The target is a DUF1285 domain-containing protein from Thalassolituus.

Target sequence: MTLDELAHQLGIKATSSKLPPVMSWNPELSGDMDMVIRKDGTWWHEGVKIERKKLVQVFSTILRKEGDDYFLLTPVEKWRIRVEDLPFVVNMIERDQGGLFAALNIDGVVEITTDNFALSELDGLMIPMIHIRDGLWARFSRNAYYQLIEECDAIEDATPEVSVRGGLVSLG

Starting nanobody (VHH), numbered sequentially along the chain: QVQLVESGGGLVQPGGRLRLSCAASGFTFGKSYMQWYRQSPGTERELVAAIYSGGGRTDYGDSVKGRFTISRDNAKTTVYLEMNSLKPEDTATYYCSAVNSPSSYWGRGTQVTVSS

Folding the sequences together gives this model.
Amino acid sequence: MTLDELAHQLGIKATSSKLPPVMSWNPELSGDMDMVIRKDGTWWHEGVKIERKKLVQVFSTILRKEGDDYFLLTPVEKWRIRVEDLPFVVNMIERDQGGLFAALNIDGVVEITTDNFALSELDGLMIPMIHIRDGLWARFSRNAYYQLIEECDAIEDATPEVSVRGGLVSLG
Amino acid sequence: QVQLVESGGGLVQPGGRLRLSCAASGFTFGKSYMQWYRQSPGTERELVAAIYSGGGRTDYGDSVKGRFTISRDNAKTTVYLEMNSLKPEDTATYYCSAVNSPSSYWGRGTQVTVSS
């Protein structure tokens, strides 16, 4: 399937605020697509970076993770893609009163909570990640992780912690 | 080690009901995104239902909406699938899956057969 064909099936509905009901669809596997989400959250089709932000945002709405595999789905097609680390990236964080918020590379904001925050290994280090939806997670970028460390009040030699709405999250 | 053990499958008549259970251990269950899949011989596996870690959001495949209900008990580290109005086309091996990014885990499955 080409990018134009996939975009056509979506009906160019990028302005809709409502996510497609991807979790309800079960089409037959159509095959592998040469699409890669790189560690920095950029999307590459057939070795060429997709520069159109709206197109990346639209494709991100039809992602589904099944086991260790990732797919792009429409009601009638299912294409396996490759994801190098996690499908989304936290570009920056911002404190707003008592809440701490993450801004995503795919345009969106998610509040960091004790329920959606975790650490996982990336290149030998335990790096923060947050759950966005449907088993899809975002990795903290280097800049966002630095910002998170700056939110810590703890004296060193203790596990760093950051205050979020509902409690504390640990950096390790 | 992570374990997911499904149970509650069996032979049932059309129109019948079953309740599947998936007992989990070896990971932080309260933060996990849990799913049920099914697969019949010669077909691709099919997403049946999914439930968020807090239990507040659920999703269902179109073929089972209104007939199946997913739920979880975080204190018992168990996810359930209540299956009502069963049809022959629901015959499959049912698998529990835990999505704890970056890794995912699968159970061995339990057989459900809907036949007269």
């Amino acid at each position: 399937m080409t990018l134009d064909e996939l975009a056509h099936q979506l009906g160019i509905k990028a302005t809709s605020s409502k996510l497609p009901p991807v979790m309800s669809w079960n089409p037959e596997l159509s095959g592998d697509m040469d699409m890669v989400i790189r560690k920095d959250g950029t999307w590459w089709h057939e070795g060429v970076k997709i520069e159109r932000k709206k197109l990346v945002q639209v494709f991100s709405t039809i992602l589904r993770k099944e086991g260790d595999d990732y797919f792009l789905l429409t009601p009638v097609e299912k294409w396996r893609i490759r994801v190098e680390d996690l499908p989304f990236v936290v570009n920056m964080i911002e404190r707003d009163q008592g809440g701490l918020f993450a801004a995503l590379n795919i345009d969106g904001v998610v509040e960091i909570t004790t329920d959606n925050f975790a650490l996982s290994e990336l290149d030998g280090l335990m790096i923060p990640m947050i759950h966005i939806r449907d088993g899809l997670w975002a990795r903290f970028s280097r800049n966002a992780y630095y910002q998170l460390i700056e939110e810590c009040d703890a004296i060193e030699d203790a596990t760093p912690e950051v205050s979020v709405r509902g409690g504390l999250v640990s950096l390790g | 080690q992570v374990q997911l053990v499904e149970s509650g499958g069996g032979l049932v008549q059309p129109g019948g009901r079953l309740r599947l259970s998936c007992a989990a251990s070896g990971f932080t269950f309260g933060k996990s995104y849990m799913q049920w899949y099914r697969q019949s011989p010669g077909t691709e596996r099919e997403l049946v239902a999914a439930i968020y870690s807090g239990g507040g959001r659920t999703d269902y495949g179109d073929s089972v909406k209104g007939r199946f209900t997913i739920s979880r008990d975080n204190a018992k580290t168990t996810v359930y699938l209540e299956m009502n109005s069963l049809k022959p086309e629901d015959t499959a091996t049912y698998y529990c899956s835990a999505v704890n990014s970056p890794s995912s885990y699968w159970g061995r499955g339990t057989q459900v057969t809907v036949s007269s």

All structures here are predicted, and every binding outcome is computed from them rather than measured.

## Position 101

What is the expected binding outcome of S101→I in the binder's CDR3?

Result: Probably improved binding.

Serine already rests against the target's M129 and W137. Isoleucine keeps both contacts and also reaches target L86. All three are hydrophobic, so a branched hydrocarbon plausibly covers them better than a small polar side chain does. This variant becomes the parent sequence, on which further substitutions are made.

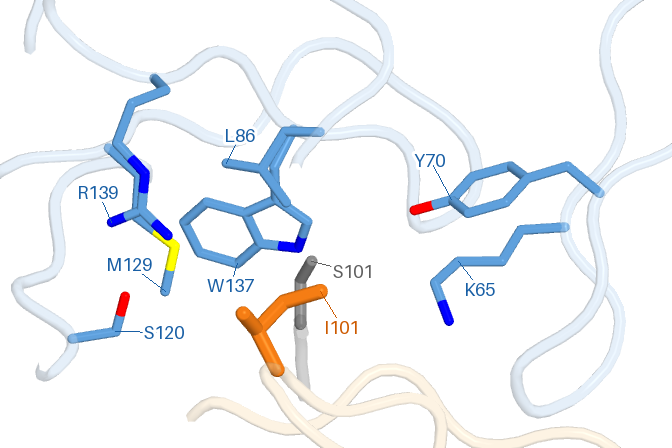
S101→I near target L86, M129 and W137, with the old side chain gray, the new one orange and target residues blue. Here and below, any dashes link polar atoms that lie close in one sampled model; the text goes by what most predictions agree on, which may be fewer bonds.

## Lysine at 33

Y33→K in CDR1: keep or toss, binding-wise?

Result: Toss; predicted binding worsens sharply.

The binder's tyrosine lies against target D134 and G135. Lysine might seem a natural partner for that aspartate, yet the variant cannot be placed reliably on the target. A flexible, charged chain is probably a poor replacement for a flat ring against this loop.

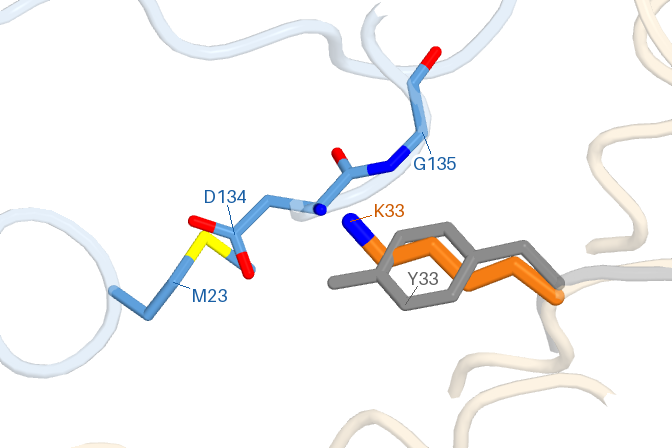
Y33→K overlaid on the parent's pose, with target M23, D134 and G135.

## Positions 52, 101 and 104

Does Y52→I + I101→L + S104→D strengthen or weaken the complex with the target?

Result: It is predicted to weaken it greatly.

In the parent sequence, Y52 of CDR2 touches target H131 and hydrogen-bonds to D134. In CDR3, I101 covers the hydrophobic patch, while S104 hydrogen-bonds to target K65, G67 and D68. No dependable binding geometry emerges for the variant. Losing the tyrosine hydroxyl could hurt, as could putting a negative charge beside target D68, but no single substitution can be blamed.

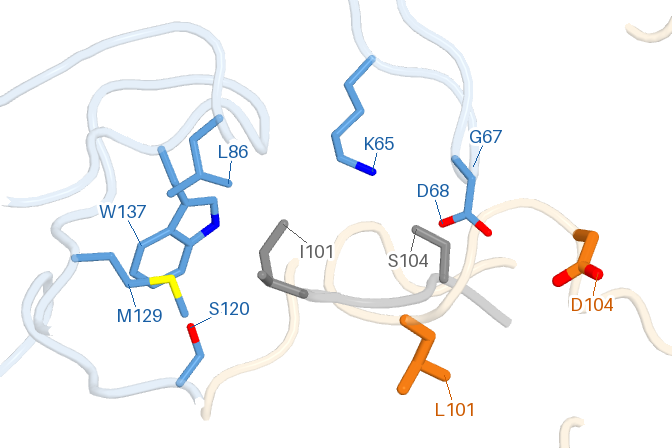
I101→L and S104→D overlaid on the parent's pose, with target K65, D68, L86, M129 and W137.

## Positions 52, 100 and 103

How does Y52→N + N100→W + S103→Y affect the binder's affinity for the target?

Result: Predicted affinity falls steeply.

The binder adopts a different pose. N52 lacks the tyrosine's hydrogen bonds to target D134 and only grazes target V76. Where N100 and S103 brush target K65 and D68, W100 finds no lasting partner and Y103 meets target K13. These new contacts probably reflect the displacement more than any local preference.

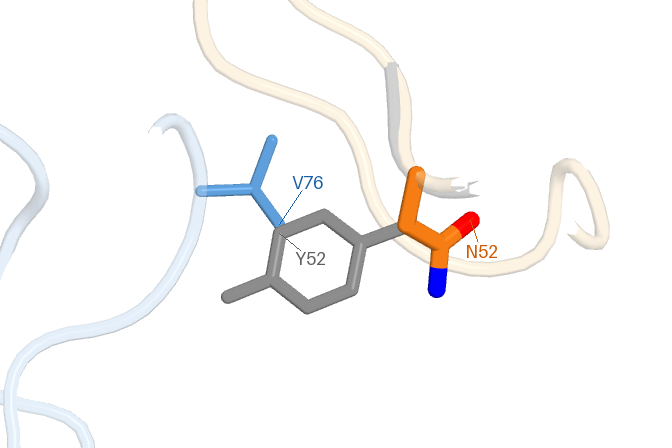
Y52→N near target V76, with the parent overlaid on the variant's pose.

## Positions 100 and 104

What is the expected binding outcome of N100→F + S104→G in CDR3?

Result: Probably much diminished binding.

N100 only skims target K65, whereas S104 hydrogen-bonds to that lysine and to the target loop just beyond it. The variant adds a bulky ring and removes a hydroxyl. Its placement is too uncertain to show which matters more.

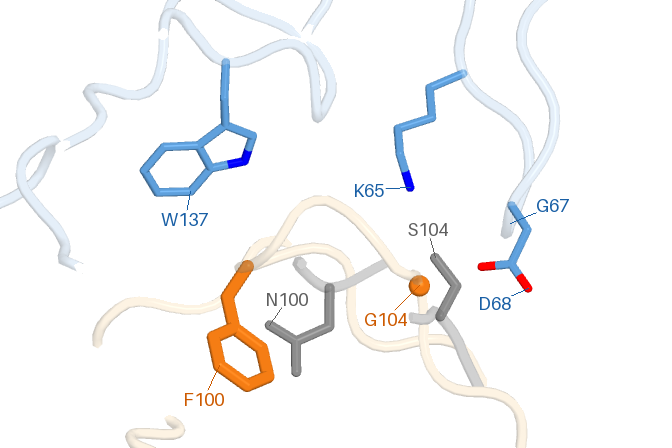
N100→F and S104→G with target K65, G67, D68 and W137.

## Position 104 alone

S104→G by itself: keep or toss?

Result: Toss; modelled binding is far worse.

Glycine retains the backbone hydrogen bond to target D68, which needs no side chain. It loses serine's hydrogen bonds to target K65 and the G67 backbone, along with the close fit against G67. In this version of CDR3, the serine appears to be an important anchor.

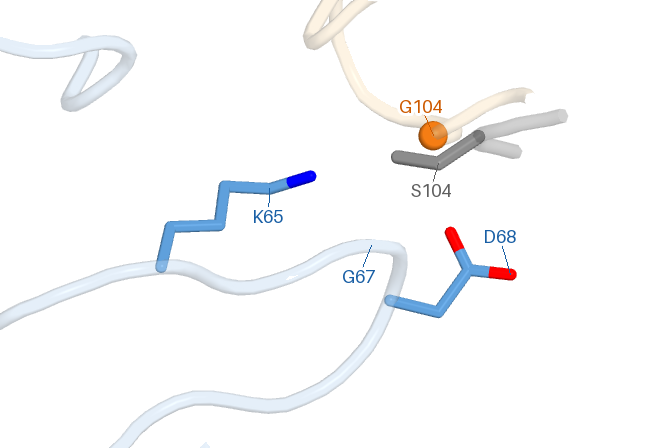
S104→G beside target K65, G67 and D68.

## Positions 53 and 104

Does S53→A + S104→G strengthen or weaken the complex?

Result: It weakens the predicted complex considerably.

In CDR2, S53 has no consistent partner, and alanine just brushes target D115. G104 again keeps only the bond to target D68. Elsewhere, binder K31 gains a hydrogen bond to the backbone of target F117, while binder D62 lets go of target S24. Alanine evidently does not make up for the missing serine at 104.

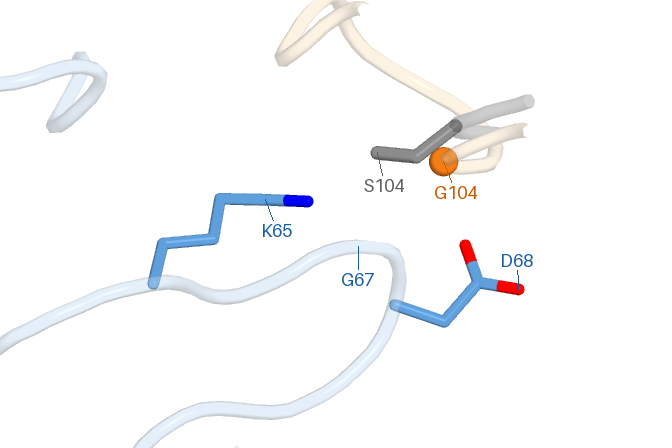
The S104→G substitution of this pair, with target K65, G67 and D68.

## Tyrosine at 103

What does S103→Y in CDR3 do to affinity?

Result: Computed affinity decreases sharply.

Serine makes only glancing contact with target D68, yet with tyrosine the binder has no convincing pose. The ring may be too large for this part of the loop. A position that contributes little contact can still be restrictive.

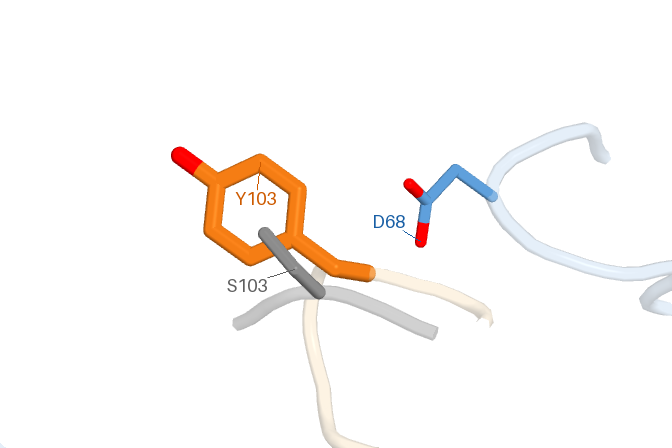
S103→Y overlaid on the parent's pose, beside target D68.

## Positions 53 and 103

What is the expected binding outcome of S53→A + S103→T?

Result: Probably improved binding.

A53, like the serine it replaces, has no stable contact, and T103 still only grazes target D68. Binder S104 even loses its hydrogen bond to target K65. The contacts do not explain the gain, and neither substitution can take the credit alone. Both join I101 in the parent sequence.

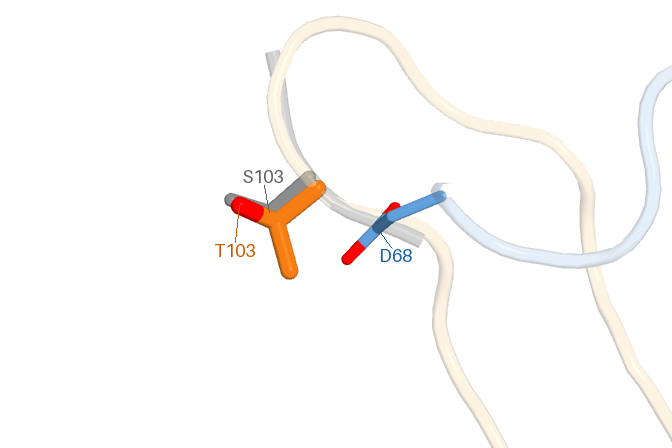
S103→T beside target D68.

## Glycine at 33

Y33→G in CDR1: keep or toss, binding-wise?

Result: Toss; binding is expected to be much worse.

Without the ring that lies on target D134 and G135, the binder settles differently, and the G33 backbone hydrogen-bonds to target E161. Since lysine also fares badly here, tyrosine's broad surface probably helps set the pose.

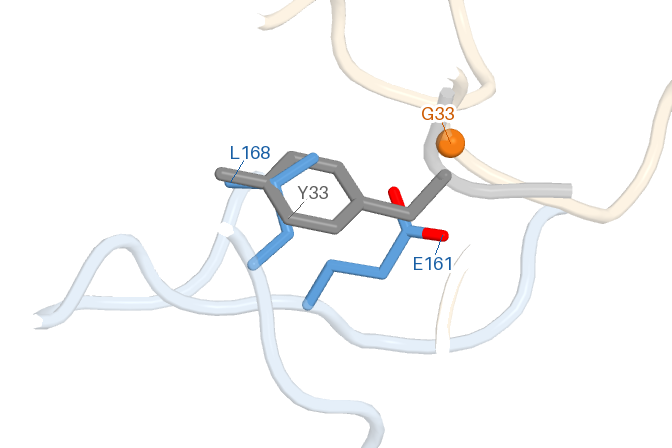
Y33→G with target E161 and L168, the parent overlaid on the variant's pose.

## Position 104 beside T103

With A53 and T103 in place, does S104→G strengthen or weaken the complex?

Result: It weakens the modelled complex severely.

In this parent sequence, S104 fits against target G67 and hydrogen-bonds to both G67 and D68. With glycine, no trustworthy pose is found. The bond to target K65 is already absent, so serine's value probably lies in the G67 contact or in limiting the loop's flexibility.

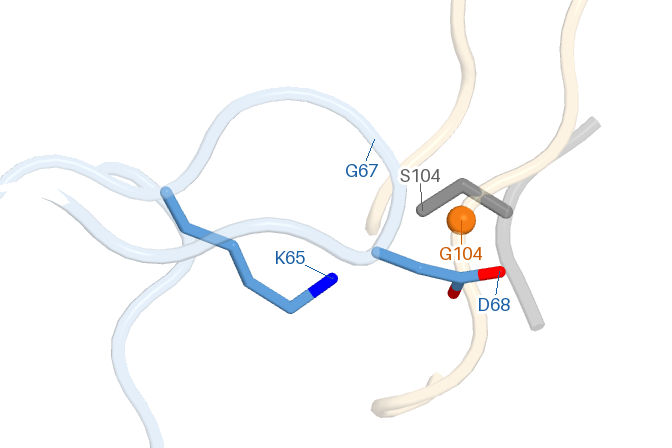
S104→G with target K65, G67 and D68.

## Position 100 alone

What is the effect of N100→F on affinity?

Result: Predicted affinity drops a long way.

Asparagine's light touch on target K65 disappears, and phenylalanine gains no regular partner. Binder S104 recovers its bond to K65, but binder V99 loses contact with target K65 and G135. In this loop, the ring seems to disturb its neighbour without finding a place of its own.

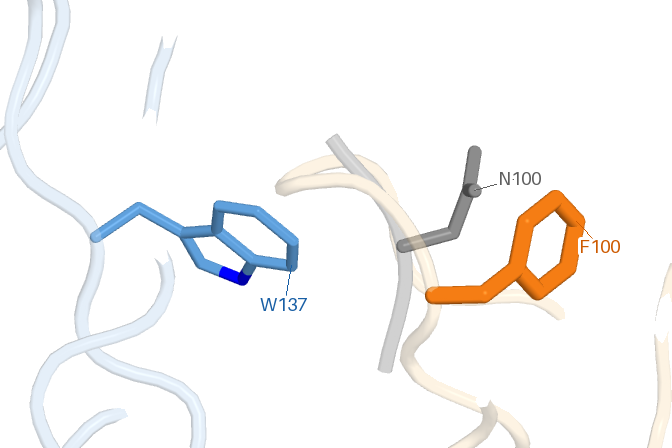
N100→F with target W137, the parent overlaid on the variant's pose.

## Position 99

What is the expected binding outcome of V99→Y in CDR3?

Result: Probably greatly diminished binding.

Valine nestles against target K65 and G135, while the tyrosine variant cannot be positioned with any certainty. The likely reason is that a space suited to a compact side chain cannot take a long aromatic one.

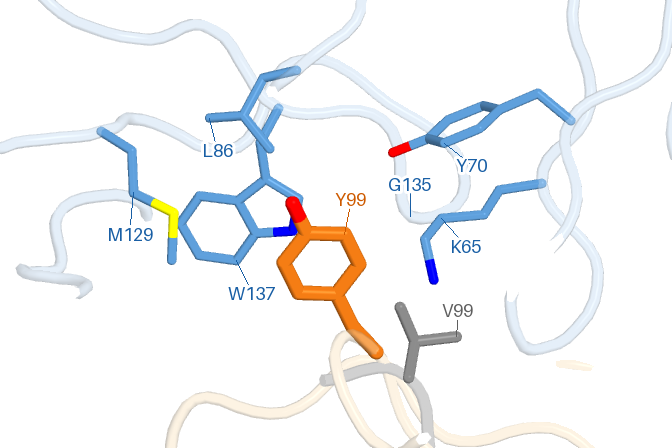
V99→Y with target K65, Y70, G135 and W137.

## Positions 100, 101 and 104

N100→F + I101→G + S104→G: keep or toss?

Result: Keep; predicted binding improves.

F100 now lies against target A118, M129 and W137, largely taking over the hydrophobic role of I101, while G101 only skims the surface. Binder P102 picks up target L86 and forms a backbone hydrogen bond to target K65. G104 gives up target G67 but retains the bond to D68. In the framework, E44 gains contact with target E28, L47 releases target N26 and R64, and D59 leaves target M23.

N100→F and S104→G each do badly alone, and also as a pair in an earlier parent sequence. A reasonable inference is that glycine at 101 gives the ring room to reach the patch, and that the new P102 contacts make serine at 104 dispensable. All three substitutions are carried forward together.

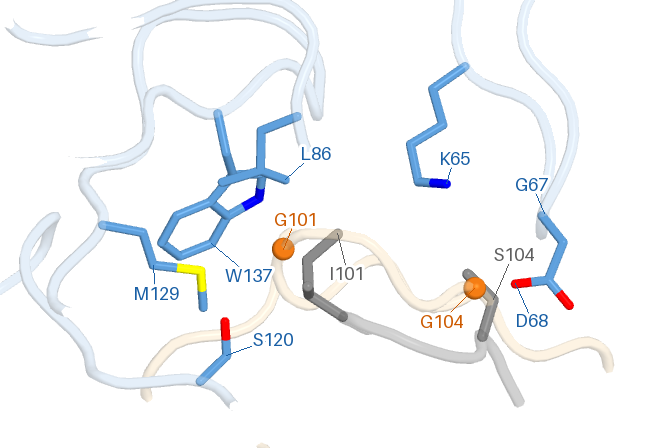
I101→G and S104→G with target K65, G67, D68, L86, M129 and W137.

## Positions 54 and 101

Does G54→R + G101→M strengthen or weaken the complex?

Result: It is predicted to weaken it substantially.

Both glycines touch the target only lightly. In their place, R54 in CDR2 forms a salt bridge with target D115, and M101 presses on target A118, M129 and W137. The framework contacts of L47 and D59 return, but binder K31 loses its hydrogen bonds to the backbone of target T114 and F117, and binder E44 leaves target E28.

Methionine may compete with F100 for the same surface, or arginine may displace K31; the pair cannot separate these possibilities. Neither substitution is kept.

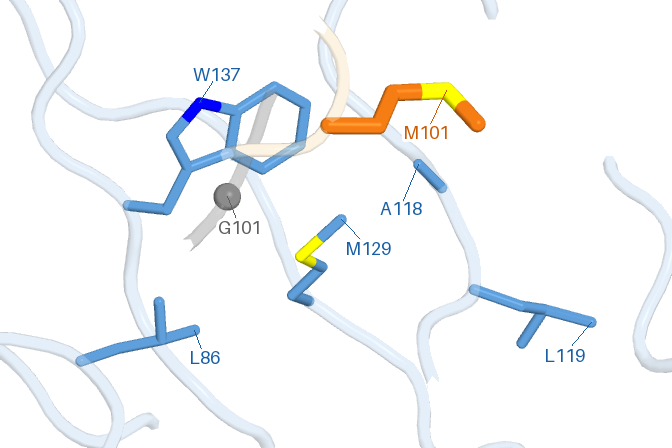
G101→M with target L86, A118, L119, M129 and W137.

## What the target favors

The best design carries S53→A + N100→F + S101→G + S103→T + S104→G relative to the start. Its interface is confidently modelled, and its predicted binding is far better than that of the starting nanobody.

Final sequence: QVQLVESGGGLVQPGGRLRLSCAASGFTFGKSYMQWYRQSPGTERELVAAIYAGGGRTDYGDSVKGRFTISRDNAKTTVYLEMNSLKPEDTATYYCSAVFGPTGYWGRGTQVTVSS

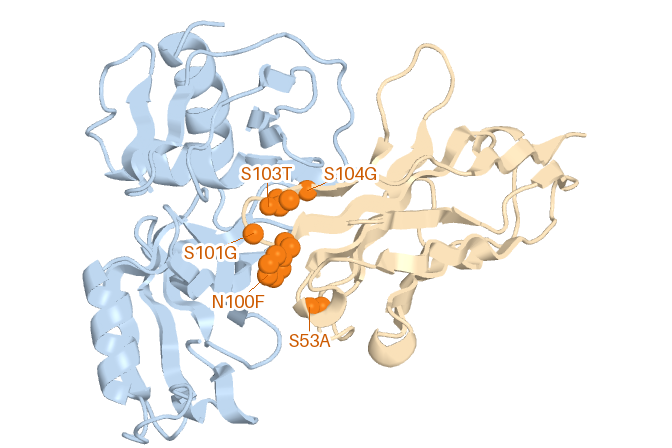
The final complex, with the target pale blue, the binder pale orange and side chains that differ from the start as orange spheres.

The predictions favor one well-placed hydrophobic side chain from binder position 100 or 101 on the target's M129 and W137. Isoleucine at 101 serves, and phenylalanine at 100 does better when accompanied by glycines at 101 and 104. Every variant with large residues at both 100 and 101 fares poorly.

They also favor hydrogen bonds to the target's K65 to D68 stretch, supplied either by binder S104 or by the backbones of P102 and G104 in the remodelled loop. Binder tyrosines 33 and 52 cover the target's H131 to G135 segment, although Y52 is never changed alone. Binder K31 bonds to the backbone of target T114 and F117, and framework residues Y37, E44, E46, L47 and W106 extend the contact surface.

The predictions argue against replacing Y33 with lysine or glycine, putting tyrosine in place of the compact residues at 99 or 103, and removing S104 while I101 remains. On this target, CDR3 substitutions are best judged in combination, because the value of each depends on its neighbours.